How can a small protein cover a patch of exposed aromatic rings while also satisfying the charged groups around it? That is the problem posed by this site on CheY, a chemotaxis response regulator from Cyanobacteriota, where phenylalanines and a tryptophan lie among acidic and basic side chains.

Target sequence: MKQVLVVEDCRTEQTMIVSILEKLGHQAHVAETAEKAMEWLATHQPPDLIVLDIVMPGANGFELCREVRANSLLKTVPIIFCSSKDQDFDRFWALRQGGNAYITKPFEPEDLIETINEYLPPLPQ

Starting minibinder, 64 residues: GPLTPREQEIKERREAIAPKSRAQKERLLSQAEDFHAEIRREGTSSPEVVDAVQDIINILRDLL

Predicted complex (target, then binder):
Amino acid sequence: MKQVLVVEDCRTEQTMIVSILEKLGHQAHVAETAEKAMEWLATHQPPDLIVLDIVMPGANGFELCREVRANSLLKTVPIIFCSSKDQDFDRFWALRQGGNAYITKPFEPEDLIETINEYLPPLPQ
Amino acid sequence: GPLTPREQEIKERREAIAPKSRAQKERLLSQAEDFHAEIRREGTSSPEVVDAVQDIINILRDLL
């Protein structure tokens, strides 16, 4: 069982991402804003993965990604961006900020599953 | 002498951008310029972030 931080302000998207994570056997914590995500990160053990939207009220997901990478305790935590921003530059910039993967909304659940499994592989037999 | 951290980042970005096609570079430049204008208008991004995006724009302009 792995711990995943999901940073997403939309309830429908939160529910879908959490459902996928739970089907994969992972536990999810939802933060509705970058600020709440930073508060949670400051008071808990590092998560095994962050799933991160860019467009949110307040600080955006690029800012959160930079903060995670600047923190020596968190700098290697995998970050999957999952966002409606769909231009080539958005992906380029996300990866430059230190993101590990980028999924454009709307997405097929299978695409997110494959990406999660790349960073959180299923337990070996 | 040795490169500063910013000079090293510019070198790495140039190396990543250089093999892209002209069409890819032109699309990236247009999108980067739009993003730069957006973050300046919003005013919430640090000067370091604004400068980093400007560096990417400058690299794209130089390579095109």

All structures and binding effects described here come from computation rather than experiment. Each variant is compared with the parent sequence, meaning the best design up to that point. Changes are always made in the binder, and residues of the target are identified as such.

What do Leu28Lys, Thr44Ser and Val49Ser together do to binding? In the parent sequence, Leu28 in helix 2 rests against target Asp88 and Phe89, loop residue Thr44 grazes target Glu63, and Val49 in helix 3 meets target Arg66.

Result: They greatly weaken predicted binding, and no reliable bound arrangement emerges. Placing a charge beside an aromatic ring may be costly, but the three effects cannot be separated.

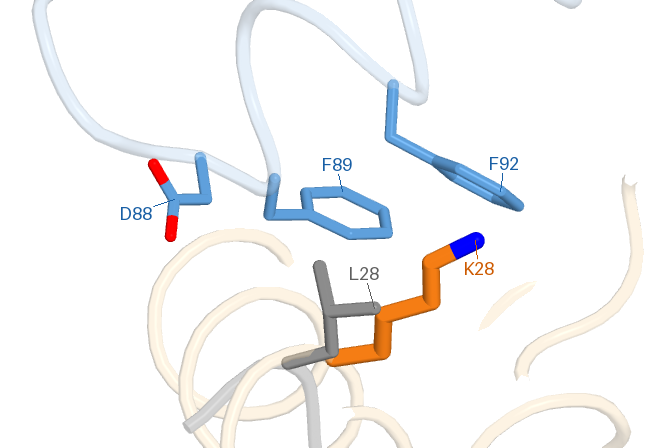
Leu28Lys overlaid on the parent pose near target Asp88, Phe89 and Phe92, with the old side chain gray, the new one orange and target residues blue. Only one of the repeated predictions is pictured each time, with dashes for its possible hydrogen bonds; the text goes by what most predictions agree on, which may be fewer bonds.

Is binding preserved in the variant with Arg27Tyr and Gln31Tyr, both in helix 2? Arg27 forms a salt bridge with target Asp88. Gln31 lies against target Gln87 and Phe89 and hydrogen-bonds to the target backbone at Asp88 and Phe89.

Result: No, predicted binding is sharply reduced, and the binder's placement becomes uncertain. Bulky rings probably cannot reproduce the polar contacts made by these flexible side chains.

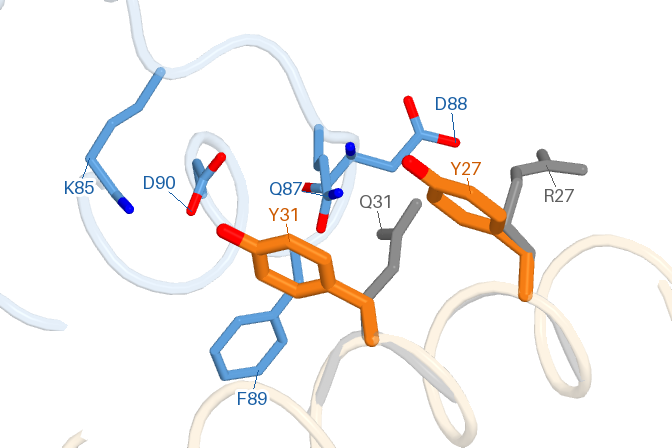
Arg27Tyr and Gln31Tyr superimposed on the parent pose beside target Gln87, Asp88 and Phe89.

Is Val53Phe harmful or helpful to the complex? Val53, in helix 3, sits against target Trp93.

Result: Very harmful, by prediction, with no convincing complex. Both side chains are hydrophobic, so size is the likely problem: the space beside the tryptophan seems to admit valine but not a phenyl ring.

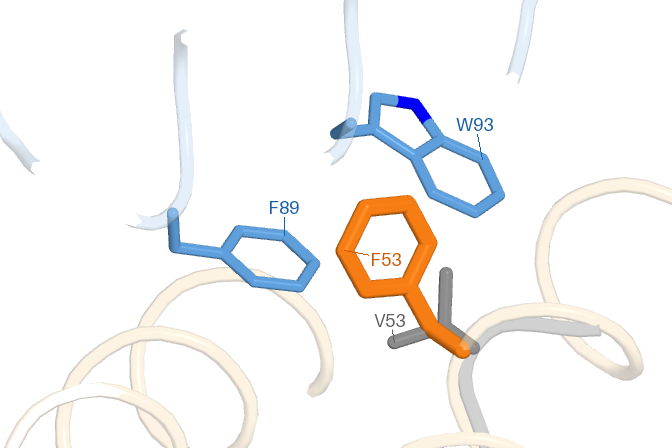
Val53Phe overlaid on the parent pose near target Phe89 and Trp93.

What's the verdict on Glu9Asp? Glu9, in helix 1, lies along target Arg96 and forms a salt bridge with it.

Result: Favourable, with a large gain in predicted binding, and this variant becomes the parent sequence. Asp9 keeps both interactions, while binder Arg13 gains contact with target Phe92. The shorter acid may let helix 1 settle more snugly without giving up its charge pairing.

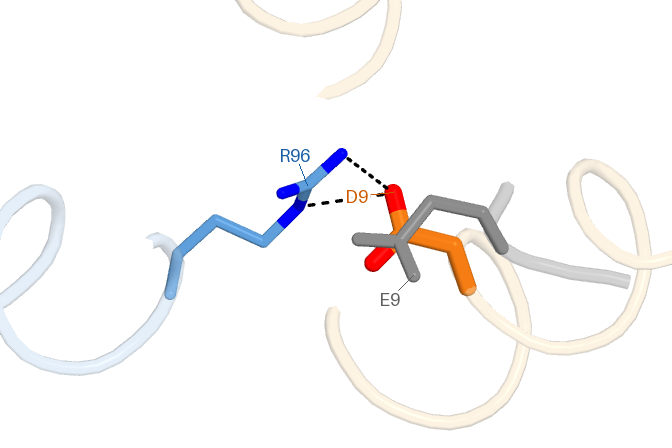
Glu9Asp beside target Arg96.

How does the combination of Phe35Leu, Val49Leu and Val53Leu rate: helps, hurts, or neutral? Phe35 in helix 2 touches target Phe62, Phe89 and Trp93. Both valines also meet that tryptophan, and Val49 reaches target Arg66.

Result: It hurts predicted binding badly, leaving no dependable pose. All three positions stay hydrophobic, which suggests that this aromatic patch is selective about shape.

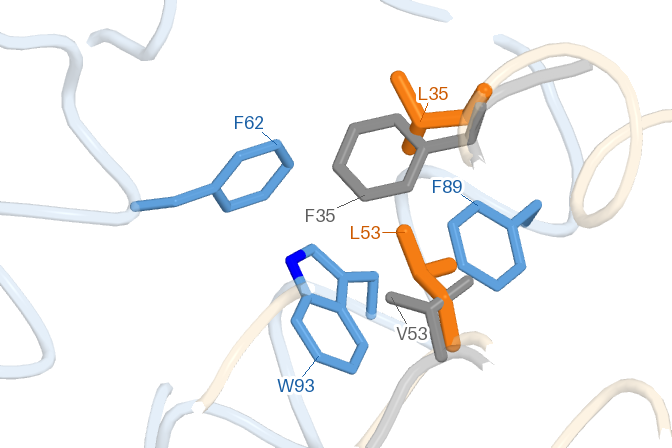
Phe35Leu and Val53Leu placed on the parent pose with target Phe62, Phe89 and Trp93.

What does Arg13Phe do to binding? Arg13, in helix 1, contacts target Phe92 and Arg96, bringing like charges close together.

Result: It weakens modelled binding greatly. Phe13 touches the same residues without the repulsion, but binder Asp9 no longer rests against target Arg96, and binder Ile17 leaves target Phe92. The large nonpolar ring may dislodge its neighbours.

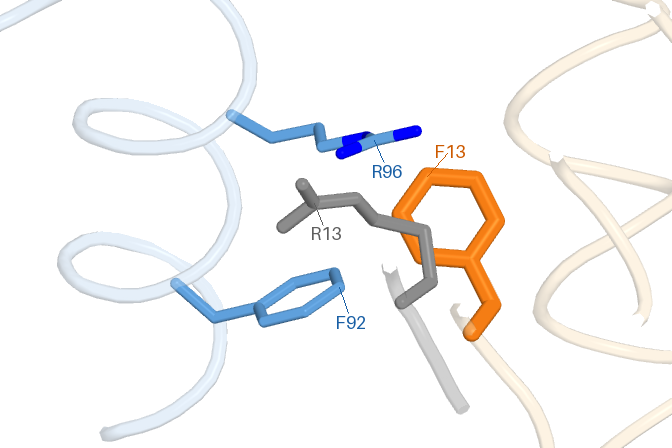
Arg13Phe with target Phe92 and Arg96.

Does binding survive Asp9Asn together with Gln31Lys? Asp9 pairs with target Arg96, and Gln31 hydrogen-bonds to the target backbone at Asp88 and Phe89.

Result: No, it is predicted to fall steeply, and the binder cannot be placed with confidence. Asparagine lacks the charge for a salt bridge, and lysine cannot both donate and accept hydrogen bonds as glutamine does. Either loss could be responsible.

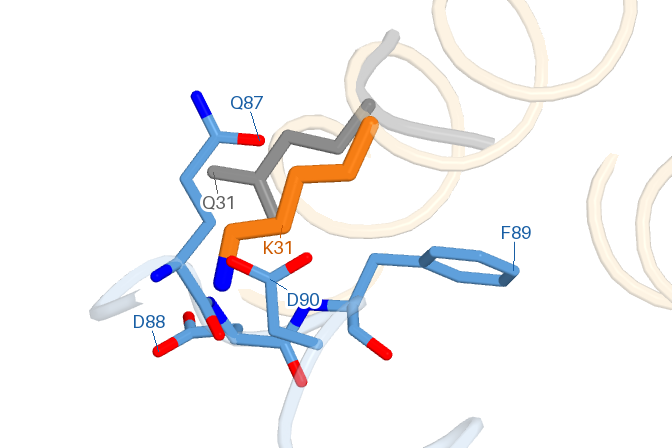
Gln31Lys overlaid on the parent pose near target Gln87, Asp88 and Phe89.

Are Arg13Gln, Lys20Tyr and Phe35Lys jointly harmful or helpful? Arg13 touches target Phe92 and Arg96, loop residue Lys20 has no lasting target contact, and Phe35 sits among target Phe62, Phe89 and Trp93.

Result: Strongly harmful in the prediction. Gln13 retains only target Arg96, and Tyr20 just brushes target Phe92. Lys35 keeps target Phe89 but loses the other rings and approaches target Lys85. Binder Asp9 and Val49 lose some packing too. Trading aromatic contact for charge repulsion at position 35 plausibly contributes.

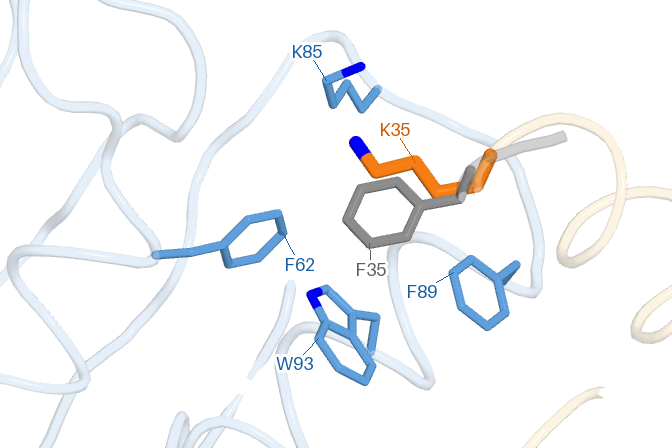
Phe35Lys among target Phe62, Lys85, Phe89 and Trp93.

What's the verdict on Asp9Glu, Arg13Thr and Val49Phe together? Asp9 and Arg13 both meet target Arg96, Arg13 also touches target Phe92, and Val49 lies against target Arg66 and Trp93.

Result: Favourable. Predicted binding improves, and all three changes enter the parent sequence. Phe49 spans target Phe62, Glu63, Arg66 and Trp93. Glu9 now pairs with target Arg66, while binder Glu12 takes over target Arg96. Binder Thr13, Ala16 and Lys20 touch target Phe92, although binder Ile56 loses that contact and binder Phe35 leaves target Trp93.

Broader packing at position 49 and relief of repulsion at position 13 may both contribute. The return of glutamate suggests that the preferred acid at position 9 depends on its surroundings.

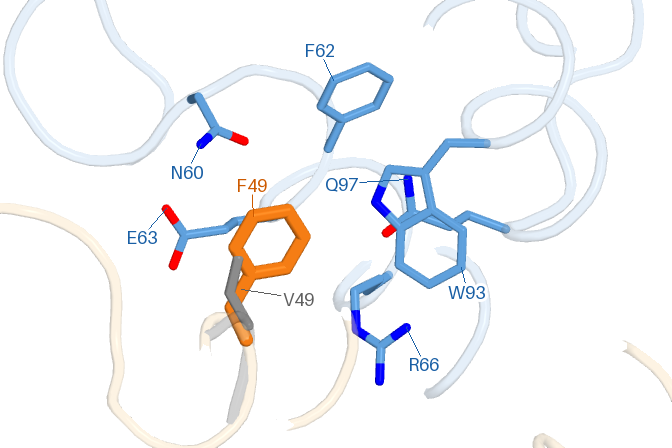
Val49Phe, with the previous binder overlaid on the new pose, near target Phe62, Glu63, Arg66 and Trp93.

Does Phe49Tyr help, hurt, or leave binding alone? Phe49 contacts target Phe62, Glu63, Arg66 and Trp93.

Result: It is predicted to be neutral, so the parent sequence keeps phenylalanine. Tyr49 holds the same contacts and adds a hydrogen bond to target Trp93, while binder Phe35 loses touch with target Lys85. The new bond may only repay the cost of taking the hydroxyl out of water.

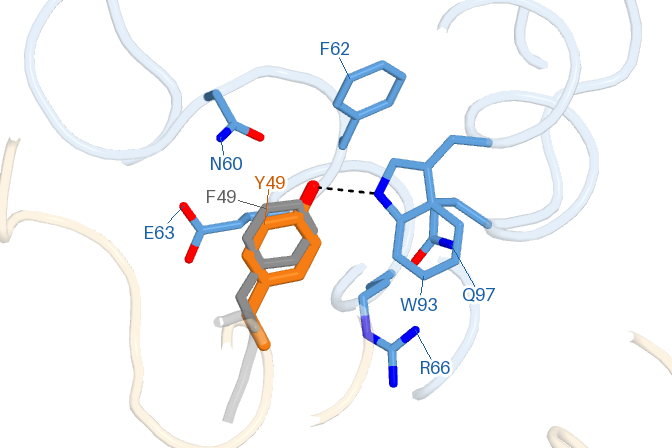
Phe49Tyr with target Phe62, Glu63, Arg66 and Trp93.

What do Ser45Tyr and Glu48Gln do to binding? Loop residue Ser45 hydrogen-bonds to target Glu63, and Glu48 in helix 3 skims target Arg66.

Result: They weaken computed binding severely. Tyr45 leans on target Asn60 and gives up the hydrogen bond, while Gln48 makes no persistent contact. The missing bond and the removal of an acid near arginine could each matter.

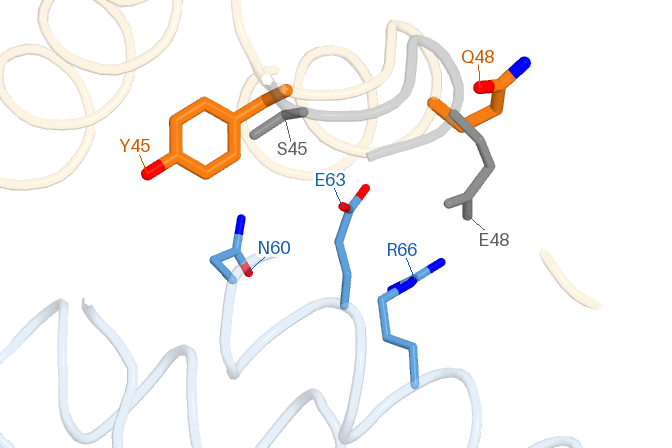
Ser45Tyr and Glu48Gln near target Asn60, Glu63 and Arg66.

Is binding preserved with Ser45Lys alone, which replaces the hydroxyl that bonds to target Glu63?

Result: No, predicted binding is reduced. Lys45 forms a salt bridge with target Glu63, but the backbone of binder Ser46 loses its hydrogen bond to that residue. Among other shifts, binder Glu9 switches from target Arg66 to target Arg96. The charge pair apparently cannot replace the close fit of a serine loop.

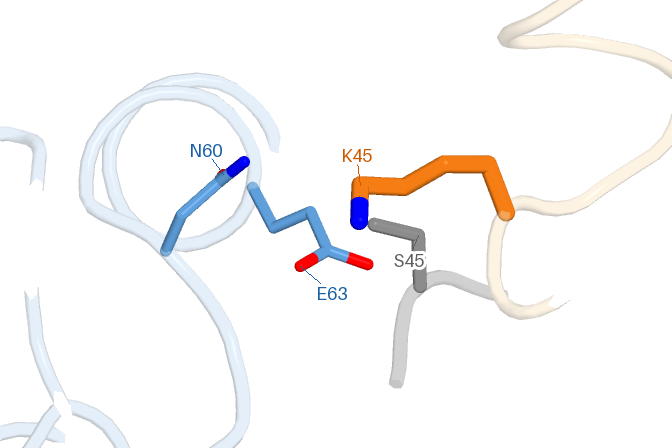
Ser45Lys beside target Asn60 and Glu63.

Is Ser45Asp, at the same contact with target Glu63, harmful or helpful?

Result: Harmful to predicted binding. Asp45 hydrogen-bonds to target Asn60 but puts negative charge near target Glu63, even as binder Ser46 gains a bond to that glutamate. Since both charges fare worse here, serine's small size and neutral hydroxyl are probably what suit the position.

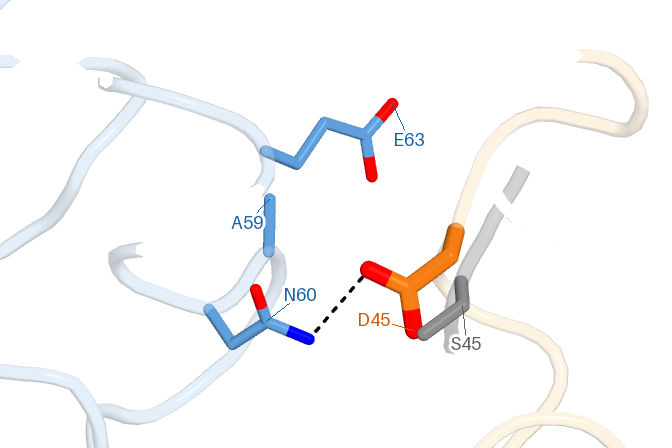
Ser45Asp with target Ala59, Asn60 and Glu63.

What's the verdict on Glu12Tyr, Lys20Ile and Ser46Tyr? Glu12 in helix 1 pairs with target Arg96, Lys20 rests on target Phe92, and the loop backbone at Ser46 bonds to target Glu63.

Result: Unfavourable, with weaker binding expected. Tyr46 lies against target Glu63, Arg66 and Glu67, hydrogen-bonding to the last, but Tyr12 and Ile20 hold no stable contacts. Binder Thr13 and Ala16 also leave target Phe92, and binder Glu9 trades target Arg66 for target Arg96. Losses around helix 1 seem to outweigh the gains elsewhere.

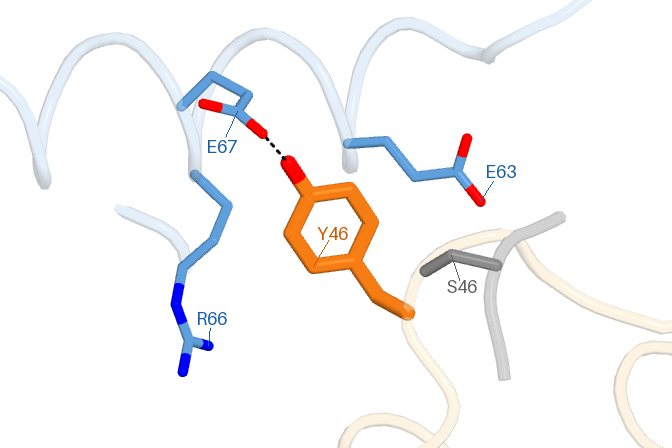
Ser46Tyr near target Glu63, Arg66 and Glu67.

How do Ile17Phe, Gln31Met and Ala52Gln rate as a set: helpful, harmful, or neutral? Ile17 in helix 1 touches target Phe92, Gln31 bonds to the target backbone, and Ala52 in helix 3 meets target Trp93.

Result: They hurt predicted binding greatly, and no trustworthy arrangement is found. Methionine cannot make the amide's hydrogen bonds, and the other two changes may crowd the target's rings.

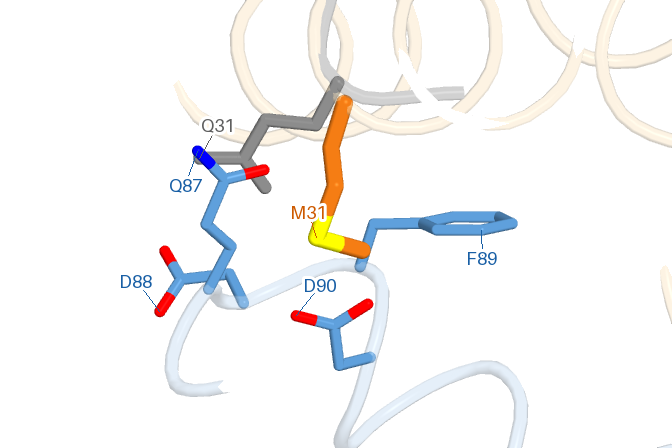
Gln31Met superimposed on the parent pose with target Gln87, Asp88 and Phe89.

What does Glu38Tyr do to binding? Glu38, in helix 2, makes only glancing contact with target Lys85.

Result: It weakens predicted binding, and Tyr38 finds no regular partner on the target. The contacts explain little here, though a longer-range attraction between acid and lysine may be lost.

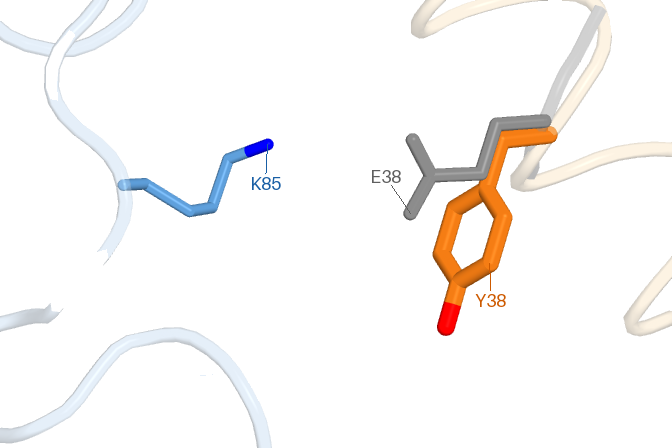
Glu38Tyr and target Lys85.

Is binding preserved when Phe49Tyr is combined with Ile59Val? Phe49 lies against target Phe62, Glu63, Arg66 and Trp93, whereas Ile59 in helix 3 has no consistent target contact.

Result: Yes, predicted binding is essentially preserved, and the parent sequence stays as it is. Tyr49 again hydrogen-bonds to target Trp93, and Val59 remains off the interface. Binder Thr13 and Phe35 lose contact with target Phe92 and Lys85, respectively, at no evident net cost.

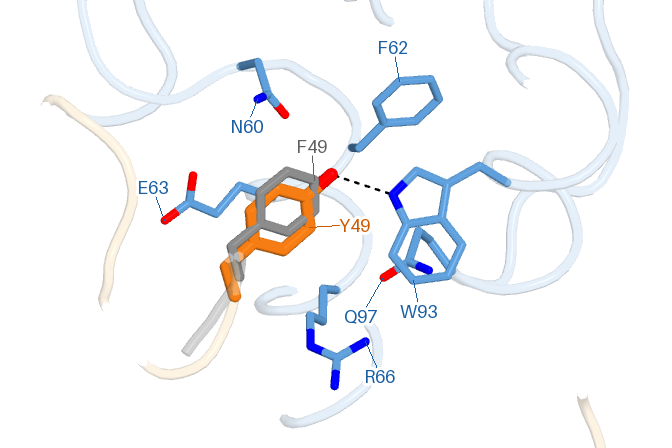
Phe49Tyr amid target Phe62, Glu63, Arg66 and Trp93.

Are Ala18Met and Phe35His harmful or helpful? Ala18 in helix 1 does not engage the target, while Phe35 now touches target Phe62, Lys85 and Phe89.

Result: Neither. The prediction is roughly neutral, and the changes are not carried forward. Met18 stays out of contact, and His35 keeps target Phe62 and Phe89. A flat ring may be the main requirement at position 35, although no variant changes it alone.

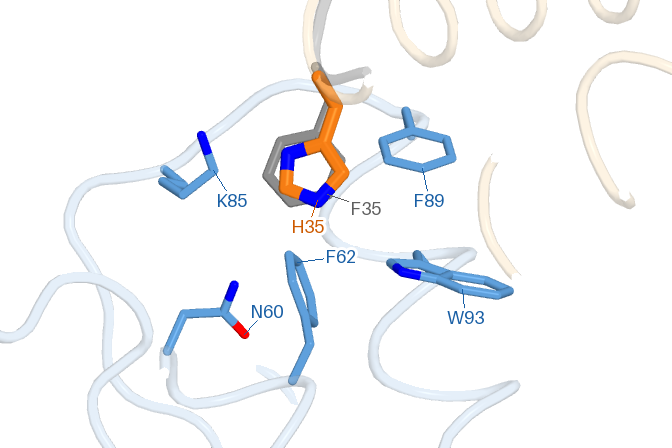
Phe35His near target Phe62, Lys85, Phe89 and Trp93.

What's the verdict on Thr13His with Ala52Ser? Thr13 rests on target Phe92, and Ala52 on target Trp93.

Result: Favourable. Predicted binding improves, and both changes are kept. His13 lies against target Trp93 and Arg96 and hydrogen-bonds to the arginine, while Ser52 stays on the tryptophan. Binder Ala16 shifts from target Phe92 to target Arg96, and binder Glu12 loses its salt bridge. Histidine may succeed where phenylalanine does not because its smaller ring can accept a hydrogen bond, but the serine could share the credit.

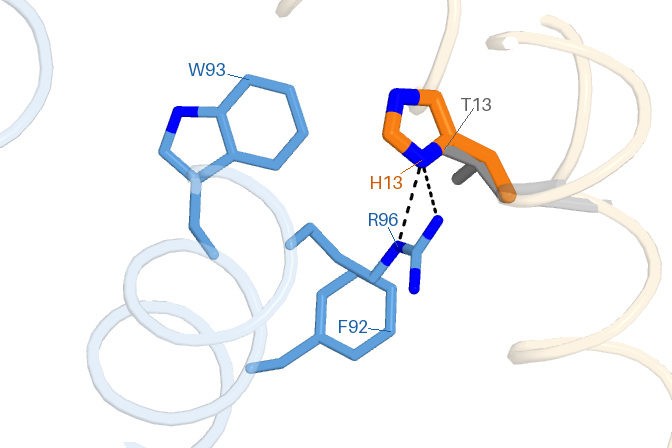
Thr13His with target Phe92, Trp93 and Arg96.

This variant is the best overall, with a confidently modelled interface and far better predicted binding than the start. Its net changes are Arg13His, Val49Phe and Ala52Ser.

Final sequence: GPLTPREQEIKEHREAIAPKSRAQKERLLSQAEDFHAEIRREGTSSPEFVDSVQDIINILRDLL

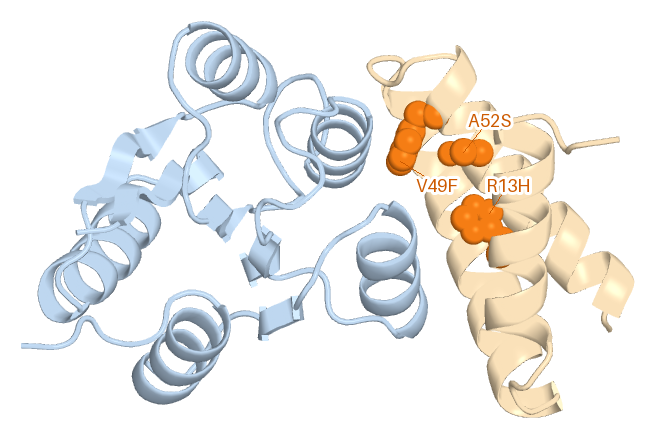
The whole final complex, with the target pale blue, the binder pale orange and the side chains that differ from the start as orange spheres.

For this target, the predictions favour a closely fitted cover for the aromatic patch. That means phenylalanine or tyrosine at binder position 49 against target Phe62 and Trp93, and phenylalanine or histidine at position 35 against target Phe62 and Phe89. Small side chains at positions 52 and 53 suit the space beside the tryptophan. Binder Ile17, Leu28, Ala32 and Ile56 complete the packing around target Phe89 and Phe92.

Around the rim, they favour specific polar partners: binder Gln31 for the target backbone, Arg27 for target Asp88, His13 for target Arg96, and the Ser45 and Ser46 loop for target Glu63. Acids at binder positions 9 and 48 pair with target Arg66, and another is preferred at position 38, near target Lys85. Many of these preferences rest on grouped changes or contacts alone, so they remain tentative.

The clearest things to avoid are phenylalanine at binder position 13 or 53, either charge at position 45, and tyrosine at position 38. The predictions also disfavour every variant that replaces Gln31 or puts lysine at position 28 or 35, and an added salt bridge or hydrogen bond does not by itself promise an improvement.